The target was a protein from Actinomycetes annotated as a prevent-host-death protein, and the chain used here may be just one domain of it. Its binding site lay along a beta strand and the loop that follows, with a nearby helix and the start of the chain off to one side.

Target sequence: MAAVVQGIIEVRSLLGGPPVIVGGLAVLSRLSNPHRATVDLDLVDRLLGDIPQLEVLRSANGAEPVEPAAVLLPTPYGSVKVDVLEVRQIEIDHPSDDPGDRLHASAHAWANDTASDMTIAVIRAHGNLVEVTTPVAEPGPLIAMKLQAVMNRSGDKQGTDLLDIVHLALDAATRPAAMAQISSVDIAVARDIALHVNLWFKERREQSLQRIRAAGDRDIAADDFDLVAELLTDATDHQR

The starting minibinder, 74 residues long: MTEEEKEEEELMEELEEIAEKIEERYGLTLIVDEDFDFELLDENGERLPDASYAPEITPDGVELILIHNLPIPN

The two are predicted to dock like this:
Amino acid sequence: MAAVVQGIIEVRSLLGGPPVIVGGLAVLSRLSNPHRATVDLDLVDRLLGDIPQLEVLRSANGAEPVEPAAVLLPTPYGSVKVDVLEVRQIEIDHPSDDPGDRLHASAHAWANDTASDMTIAVIRAHGNLVEVTTPVAEPGPLIAMKLQAVMNRSGDKQGTDLLDIVHLALDAATRPAAMAQISSVDIAVARDIALHVNLWFKERREQSLQRIRAAGDRDIAADDFDLVAELLTDATDHQR
Amino acid sequence: MTEEEKEEEELMEELEEIAEKIEERYGLTLIVDEDFDFELLDENGERLPDASYAPEITPDGVELILIHNLPIPN
């Protein structure tokens, strides 16, 4: 974890401003009792600046492009893989006919635009404290992003994304914020969220449960999975 | 002293050093119960509701990951 936190510090220096954290680290940050560790750093870029964040990171000393949207950055504590999730304003202004493409654009913009600062620290018995303050995606946007991400992933990553959704929706400290945030979105976004909830929690319920069991260290009860479906469905109904 | 008891003693020593650093940096008290459950208390002895913390065992020793929105002392 020290490499990931130091990676945020170095990304902030490279970008000239604090990055917005999404993905696994953001999920870890929003849960009282984290269910998994992460070694990757996921950022969101609204592409409103002069230079895309991914281009800035690719030009950094010692940076290695490892995937079209990812760079391996060296830190004193080891290398960190940094993925940049991009959304263009035109994707929001001219929504696709595809509900998955719409939710991608709306959820990533929502995550970026509503992220709130958190301090992420690694305290070690031996060595310096490593600490950074940066915007982290809120739980509602994270659920929406994960619902869309499941559409485009392999089976094992689908299980991880679904498990993250379940934990965010069931965490006693996080659930109220997550549901309130989802209830607050425009009706078009609420419809797209509801459509993805119906797909993964109702139409493909058994497949989803199998993927979660294969991905997790703990067994999610079917009743808990069904409760998440009910909570998310109820949160989107206010917008119809 | 068994190997298990030696490892536990080393773990408690590392946790004490981590607790000192947390107190110096944040003014918080780290409590570890007999089940290795962690609790962070403020100067009034009250639990912090908006903080996430988890221990992690690494090759280089124990780390505590602390994620919060508290004001950082100057």

The binder's fourth strand paired with the target strand running from Asp117 to Arg124, while its first helix lay across Ile123 and the adjoining loop. Residues numbered above 100 always belong to the target, and mutations are always in the binder.

All structures here were computer models, and the effects on binding were predicted from them rather than measured. Each design was built on and compared with the baseline, the best binder up to that point.

## Design 1: Positions 25 and 66

The predicted effect of Arg25Leu/Leu66Ile was a drop in binding. On the first helix, leucine kept Arg25's contact with Leu129 but had no charge to sustain its salt bridge to Glu131. On the fourth strand, Ile66 still bonded to the backbone of Ala121 and touched Ile123. The missing salt bridge was the likelier cost, although the mutations were not tested separately.

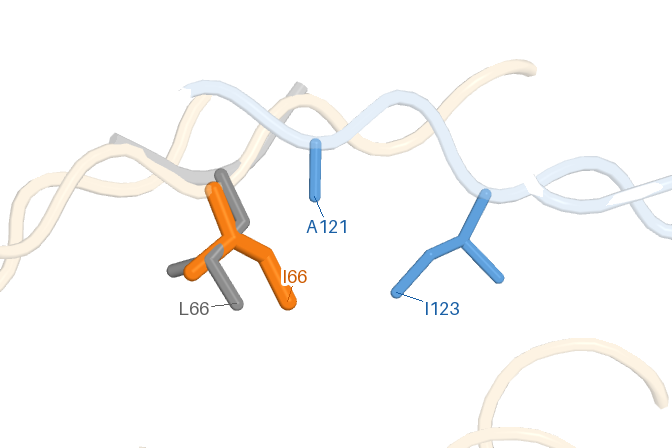
Leu66Ile beside target Ala121 and Ile123, with the old side chain gray, the new one orange and target residues blue. The close-ups each come from a single predicted structure, whose polar contacts are dashed; the description keeps to bonds found in a majority of the models.

## Design 2: Positions 17, 26 and 65

Glu17Ser/Tyr26Thr/Ile65Asp appeared highly unfavorable to predicted binding. The binder could no longer be placed reliably on the target. In the baseline, Glu17 touched Ala125, Tyr26 hydrogen-bonded to Glu131, and Ile65 rested against the target's Met1. Threonine may have been too short to reach Glu131, and aspartate would have put a charge beside a greasy methionine.

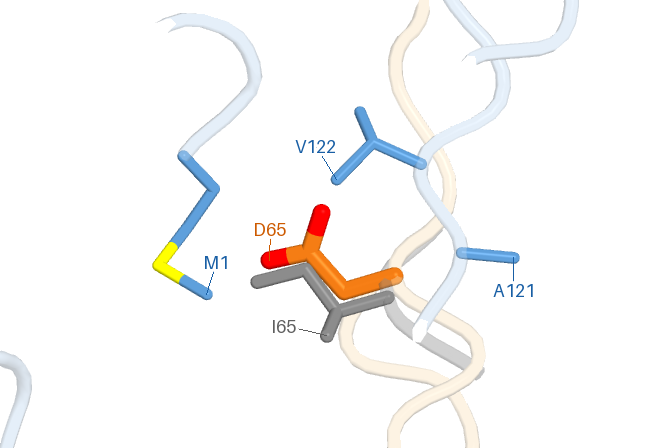
Ile65Asp with target Met1, Ala121 and Val122.

## Design 3: Positions 64 and 67

The Leu64Ala/Ile67Pro variant was predicted to be a far weaker binder, and it yielded no dependable complex. Both mutations fell in the pairing strand, where Leu64 had bonded to the backbone of Ile123 and Ile67 had nestled among the target's Leu28, Ser29, Met118 and Ile120. Proline lacks a backbone NH and fits poorly within strands, so it may have disrupted the pairing.

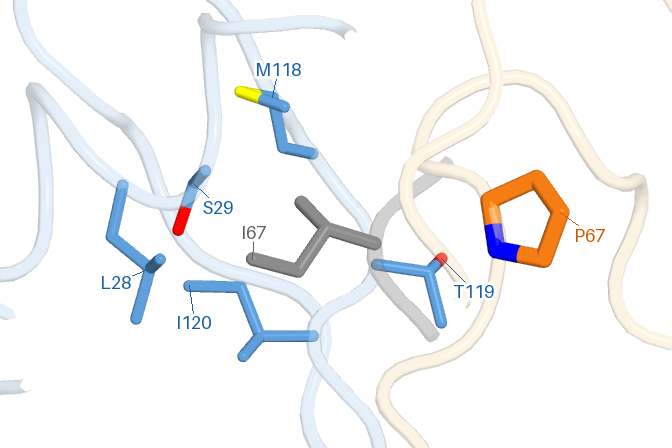
Ile67Pro among target Leu28, Ser29, Met118, Thr119 and Ile120.

## Design 4: Positions 21 and 65

For Lys21Phe/Ile65Met, the predicted change in binding was negligible. Lys21 on the helix had leaned on Ile123 and hydrogen-bonded to the backbone of Arg124, Ala125 and Gly127. Phenylalanine gave up those bonds and lay against Ile123, Gly127 and Leu129, while Met65 reached past the target's Met1 to Ile120 and Val122. The extra packing, along with new hydrogen bonds from Glu17 to His126, may have offset the loss.

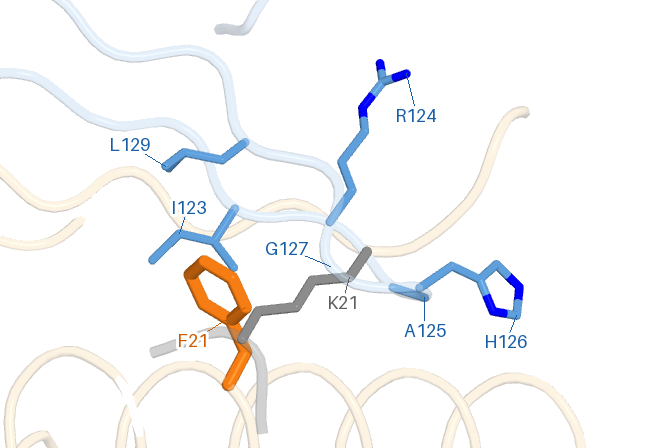
Lys21Phe near target Ile123, Leu129 and the residues between them.

## Design 5: Positions 21 and 56

Lys21Met/Glu56Ala seemed to make little difference to predicted binding. Methionine also forfeited the lysine's hydrogen bonds but touched Ile123, Gly127 and Asn128, and Glu17 again bonded to His126. Glu56, on the third strand, had only grazed the target's Met1, so alanine had little to lose. Position 21 apparently tolerated a sizable nonpolar side chain.

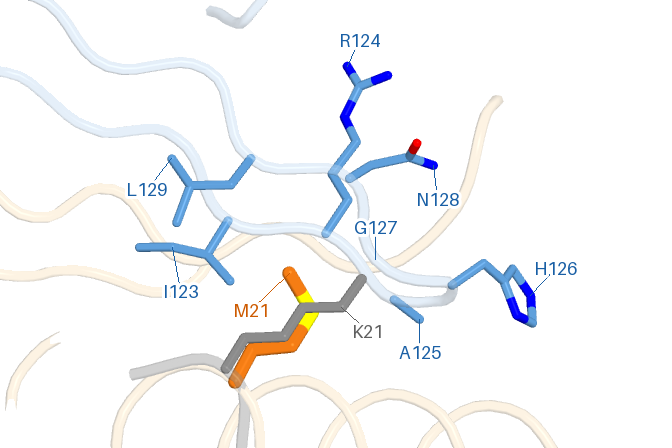
Lys21Met beside the target stretch from Ile123 to Leu129.

## Design 6: Positions 65 and 66

The Ile65Ala/Leu66Gln variant was expected to bind more weakly than the baseline. Alanine still reached the target's Met1, and glutamine kept the backbone bond to Ala121 but lost contact with Ile123. Farther along the strand, the binder's His68 came away from Thr119. A polar amide was probably a poor substitute for leucine beside Ile123, though the smaller residue at 65 may also have contributed.

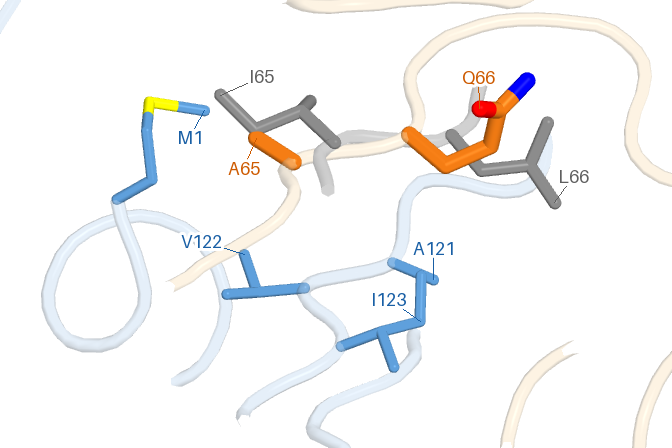
Leu66Gln and Ile65Ala facing target Met1, Ala121, Val122 and Ile123.

## Design 7: Positions 14 and 25

Predicted binding fell sharply with Glu14Leu/Arg25Met. No trustworthy arrangement of the two chains emerged. These helix residues had met the target at separate spots, Glu14 at Ala125 and Arg25 at Leu129 and Glu131. As in design 1, removing the arginine ruled out a salt bridge, but the larger drop suggested that making position 14 nonpolar might carry its own cost.

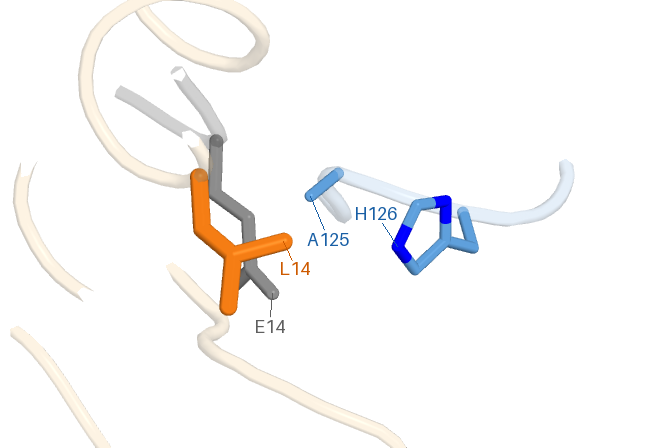
Glu14Leu next to target Ala125 and His126.

## Design 8: Positions 22, 26 and 64

Ile22Leu/Tyr26Arg/Leu64Ala looked very damaging to predicted binding, leaving the binder's position uncertain. Ile22 and Leu64 had both met Ile123, one by its side chain and the other by its backbone, while Tyr26 had bonded to Glu131. Arginine might seem a natural partner for that glutamate, but it did not rescue this combination. Alanine can still make backbone bonds, so any harm at 64 may have come from weakening the binder's own fold.

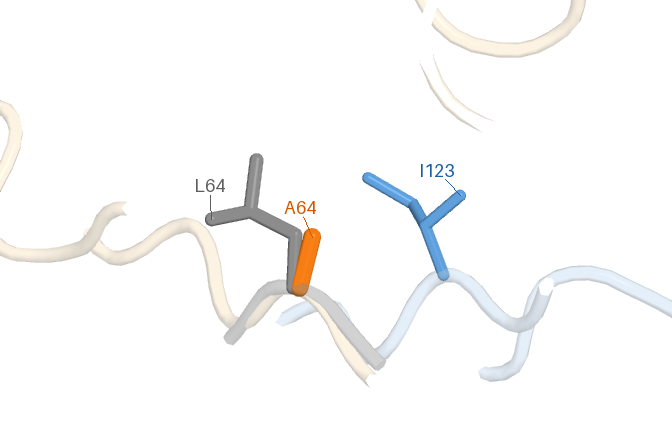
Leu64Ala opposite target Ile123.

## Design 9: Positions 17 and 65

The Glu17Gln/Ile65Phe variant was predicted to bind about as well as the baseline. Glutamine preserved the helix's contact with Ala125, suggesting that the charge at 17 was dispensable. Phenylalanine touched Ile120 as well as the target's Met1. As with methionine in design 4, a wider reach from position 65 came with no net gain.

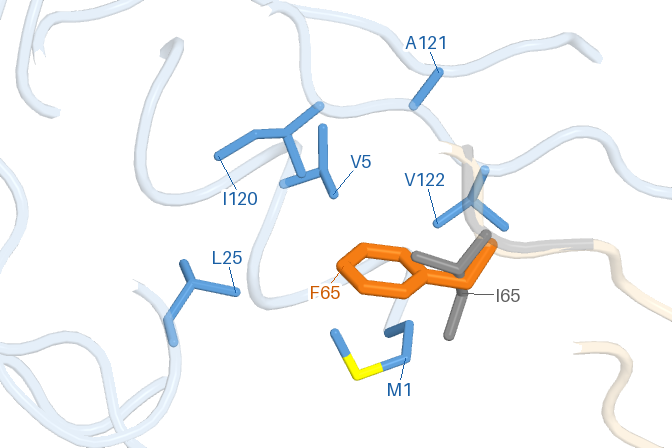
Ile65Phe near target Met1, Val5, Leu25, Ile120, Ala121 and Val122.

## Design 10: Positions 54, 68 and 70

Predicted binding rose with Ala54Phe/His68Phe/Leu70Glu, which became the new baseline. Ala54 on the third strand had made no lasting contact, whereas phenylalanine reached the target's Leu28 and Pro34, both good partners for an aromatic ring. Phe68 kept the histidine's backbone bond and side-chain contact with Thr119. In the following loop, Glu70 just brushed Asp117 and Thr119, where leucine had stayed clear. The new hydrophobic patch was an appealing explanation, but no single mutation could claim the gain.

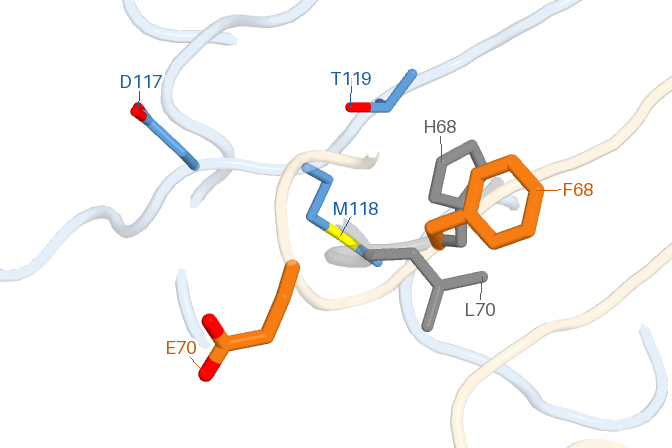
His68Phe and Leu70Glu beside target Asp117, Met118 and Thr119.

## Design 11: Positions 12 and 49

Met12Arg/Pro49Lys appeared to favor binding in the prediction, and both mutations were carried forward. Neither the helix position, 12, nor the loop position, 49, held a steady contact with the target before or after. The binder's Ile72 did regain contact with Thr119, adding a hydrogen bond through its backbone. Any benefit was presumably indirect, since the mutated residues' contacts did not explain it.

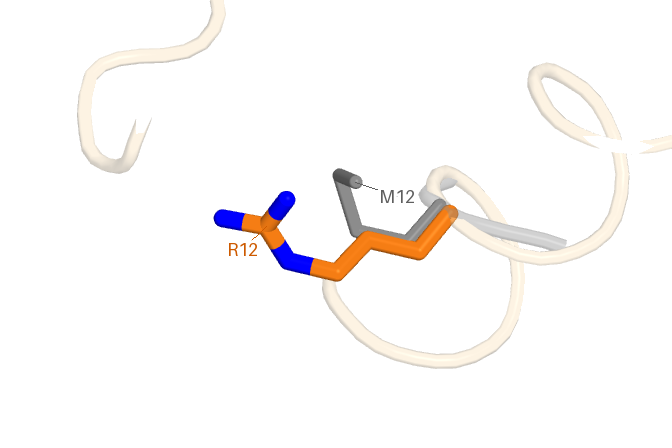
Met12Arg, with no target residue close enough to draw.

## Design 12: Positions 21 and 56

The Lys21Glu/Glu56Lys variant was modelled as a much weaker binder. Glu21 touched Ile123 and Leu129 but lost the lysine's bonds to the target backbone. Nonpolar replacements had been tolerated here, so the trouble may have been a negative charge facing backbone carbonyls. Glu56, which in this baseline touched the target's Met1 and bonded to its backbone, lost both interactions as lysine and only skimmed the target's Ala37. Either charge reversal could have been responsible.

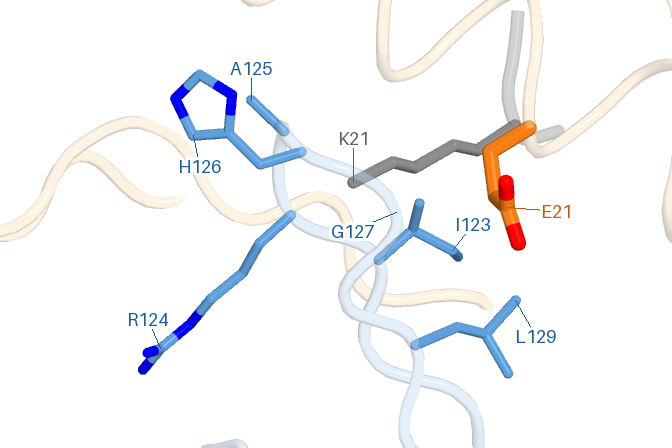
Lys21Glu against the target stretch from Ile123 to Leu129.

## Design 13: Positions 68 and 69

The computed result for Phe68Ile/Asn69Leu was a decrease in binding. Ile68 kept both interactions with Thr119, and Leu69 in the loop settled against Met118, which asparagine had hardly reached. Elsewhere, the binder's Leu66 lost contact with Ile123 and its Pro71 with Asp117. The new side chains may have shifted how the strand sat, although their own contacts showed no obvious penalty.

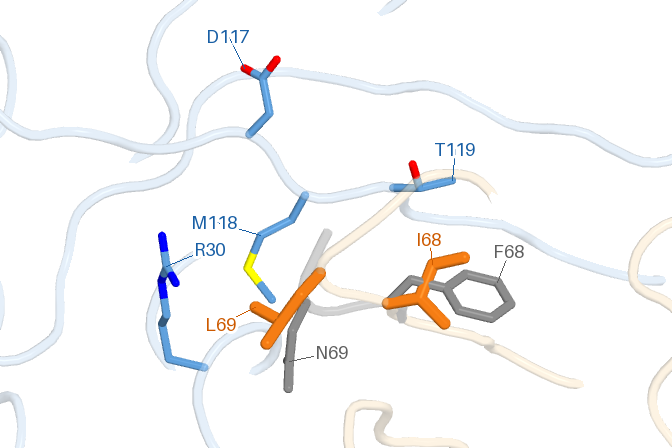
Phe68Ile and Asn69Leu near target Arg30, Asp117, Met118 and Thr119.

## Design 14: Positions 66 and 68

Leu66Arg/Phe68Glu seemed strongly unfavorable to predicted binding. Both strand positions kept their backbone bonds, and Glu68 still touched Thr119, but Arg66 lost contact with Ile123, as glutamine had. The target's Thr119, Ala121 and Ile123 offered no countercharge to either newcomer, so intact strand pairing was apparently not enough.

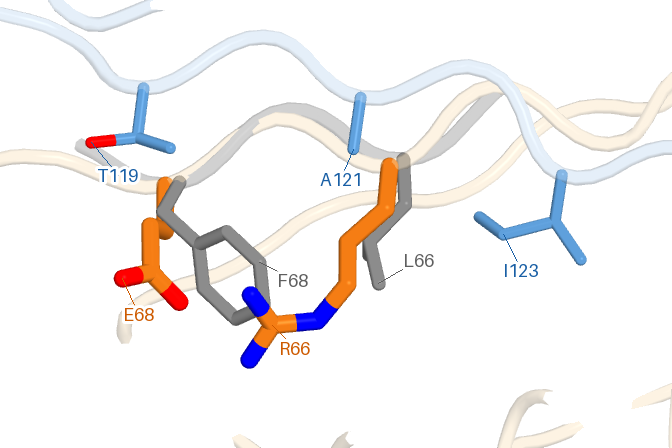
Leu66Arg and Phe68Glu opposite target Thr119, Ala121 and Ile123.

## Design 15: Positions 17 and 22

The Glu17Met/Ile22Phe variant was expected to bind far more weakly than the baseline. On the helix, Met17 added His126 to the existing contact with Ala125, and Phe22 still met Ile123. The contacts did not account for the drop, though the larger ring might have crowded the space between helix and strands.

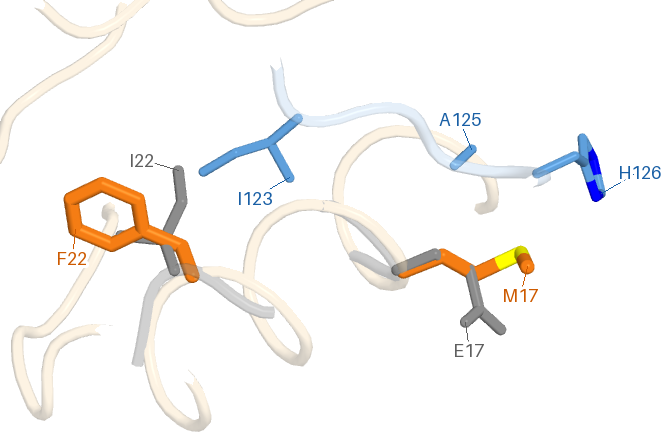
Glu17Met and Ile22Phe with target Ile123, Ala125 and His126.

## Design 16: Positions 62 and 65

Val62Ser/Ile65Val brought a predicted increase in binding and became the baseline. Val62 had only skirted Ile123, Arg124 and Ala125, whereas Ser62 made a backbone hydrogen bond with Ala125, extending the strand pairing. Val65 kept the contact with the target's Met1, and valine generally suits strands. On the helix, Glu14 bonded to His126 and Tyr26 reached Ile123. The bonds to Ala125 and His126 had also appeared in designs 6 and 9 without a gain, so they were probably not the whole explanation.

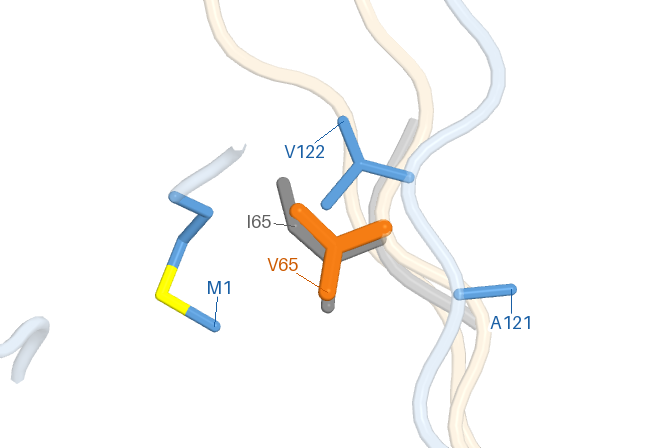
Ile65Val beside target Met1, Ala121 and Val122.

## Design 17: Positions 18 and 22

Ile18Thr/Ile22Met appeared to be very costly to predicted binding. Both helix positions still touched Ile123, but the smaller, more polar Thr18 lost Ala125, and the binder's Leu66 slipped off Ile123. The mutations may have loosened the hydrophobic cluster around that target residue.

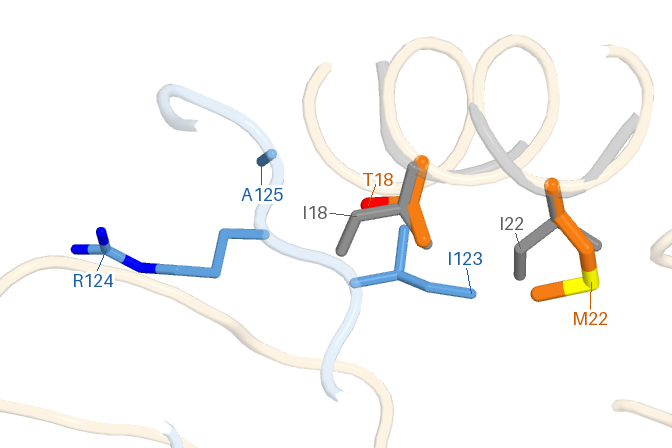
Ile18Thr and Ile22Met near target Ile123, Arg124 and Ala125.

## What the predictions favored

The best binder was design 16, which carried Met12Arg/Pro49Lys/Ala54Phe/Val62Ser/Ile65Val/His68Phe/Leu70Glu. It was predicted to bind far better than the starting design, with a confidently modelled interface.

Final sequence: MTEEEKEEEELREELEEIAEKIEERYGLTLIVDEDFDFELLDENGERLKDASYFPEITPDGSELVLIFNEPIPN

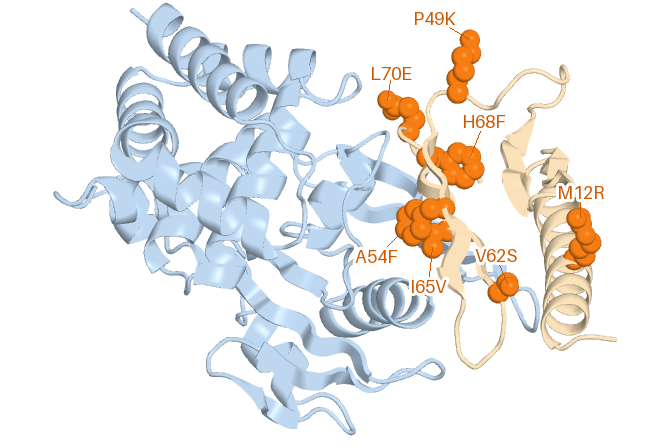
The final complex, with the target pale blue, the binder pale orange and side chains that differ from the start shown as orange spheres.

The predictions favored a binder strand paired along the target's edge, with positions 62, 64, 66 and 68 bonding to the backbone of Ala125, Ile123, Ala121 and Thr119. Serine served at 62, leucine at 64 and 66, and phenylalanine at 68. On the binder's helix, Ile18 and Ile22 joined Leu66 around the target's Ile123. Nearby, Phe54, Val65 and Ile67 offered nonpolar surfaces to the target's Leu28, Pro34, Met1 and Ile120.

Around these hydrophobic patches, the favored binder kept Arg25 and Tyr26 facing Glu131, Glu14 facing His126, Glu63 facing Arg124, and Glu56 facing the target's Met1. There was some latitude at 21, which took lysine, methionine or phenylalanine, and at 65, which accepted nonpolar residues of several sizes.

Because mutations came in groups, the warnings were less certain. The predictions argued against proline in the pairing strand, alanine at 64, charges at 65, 66 or 68, and glutamate at 21. They also discouraged disturbing Glu131's partners or reshaping the cluster around Ile123, where even hydrophobic replacements appeared only in designs with weaker predicted binding.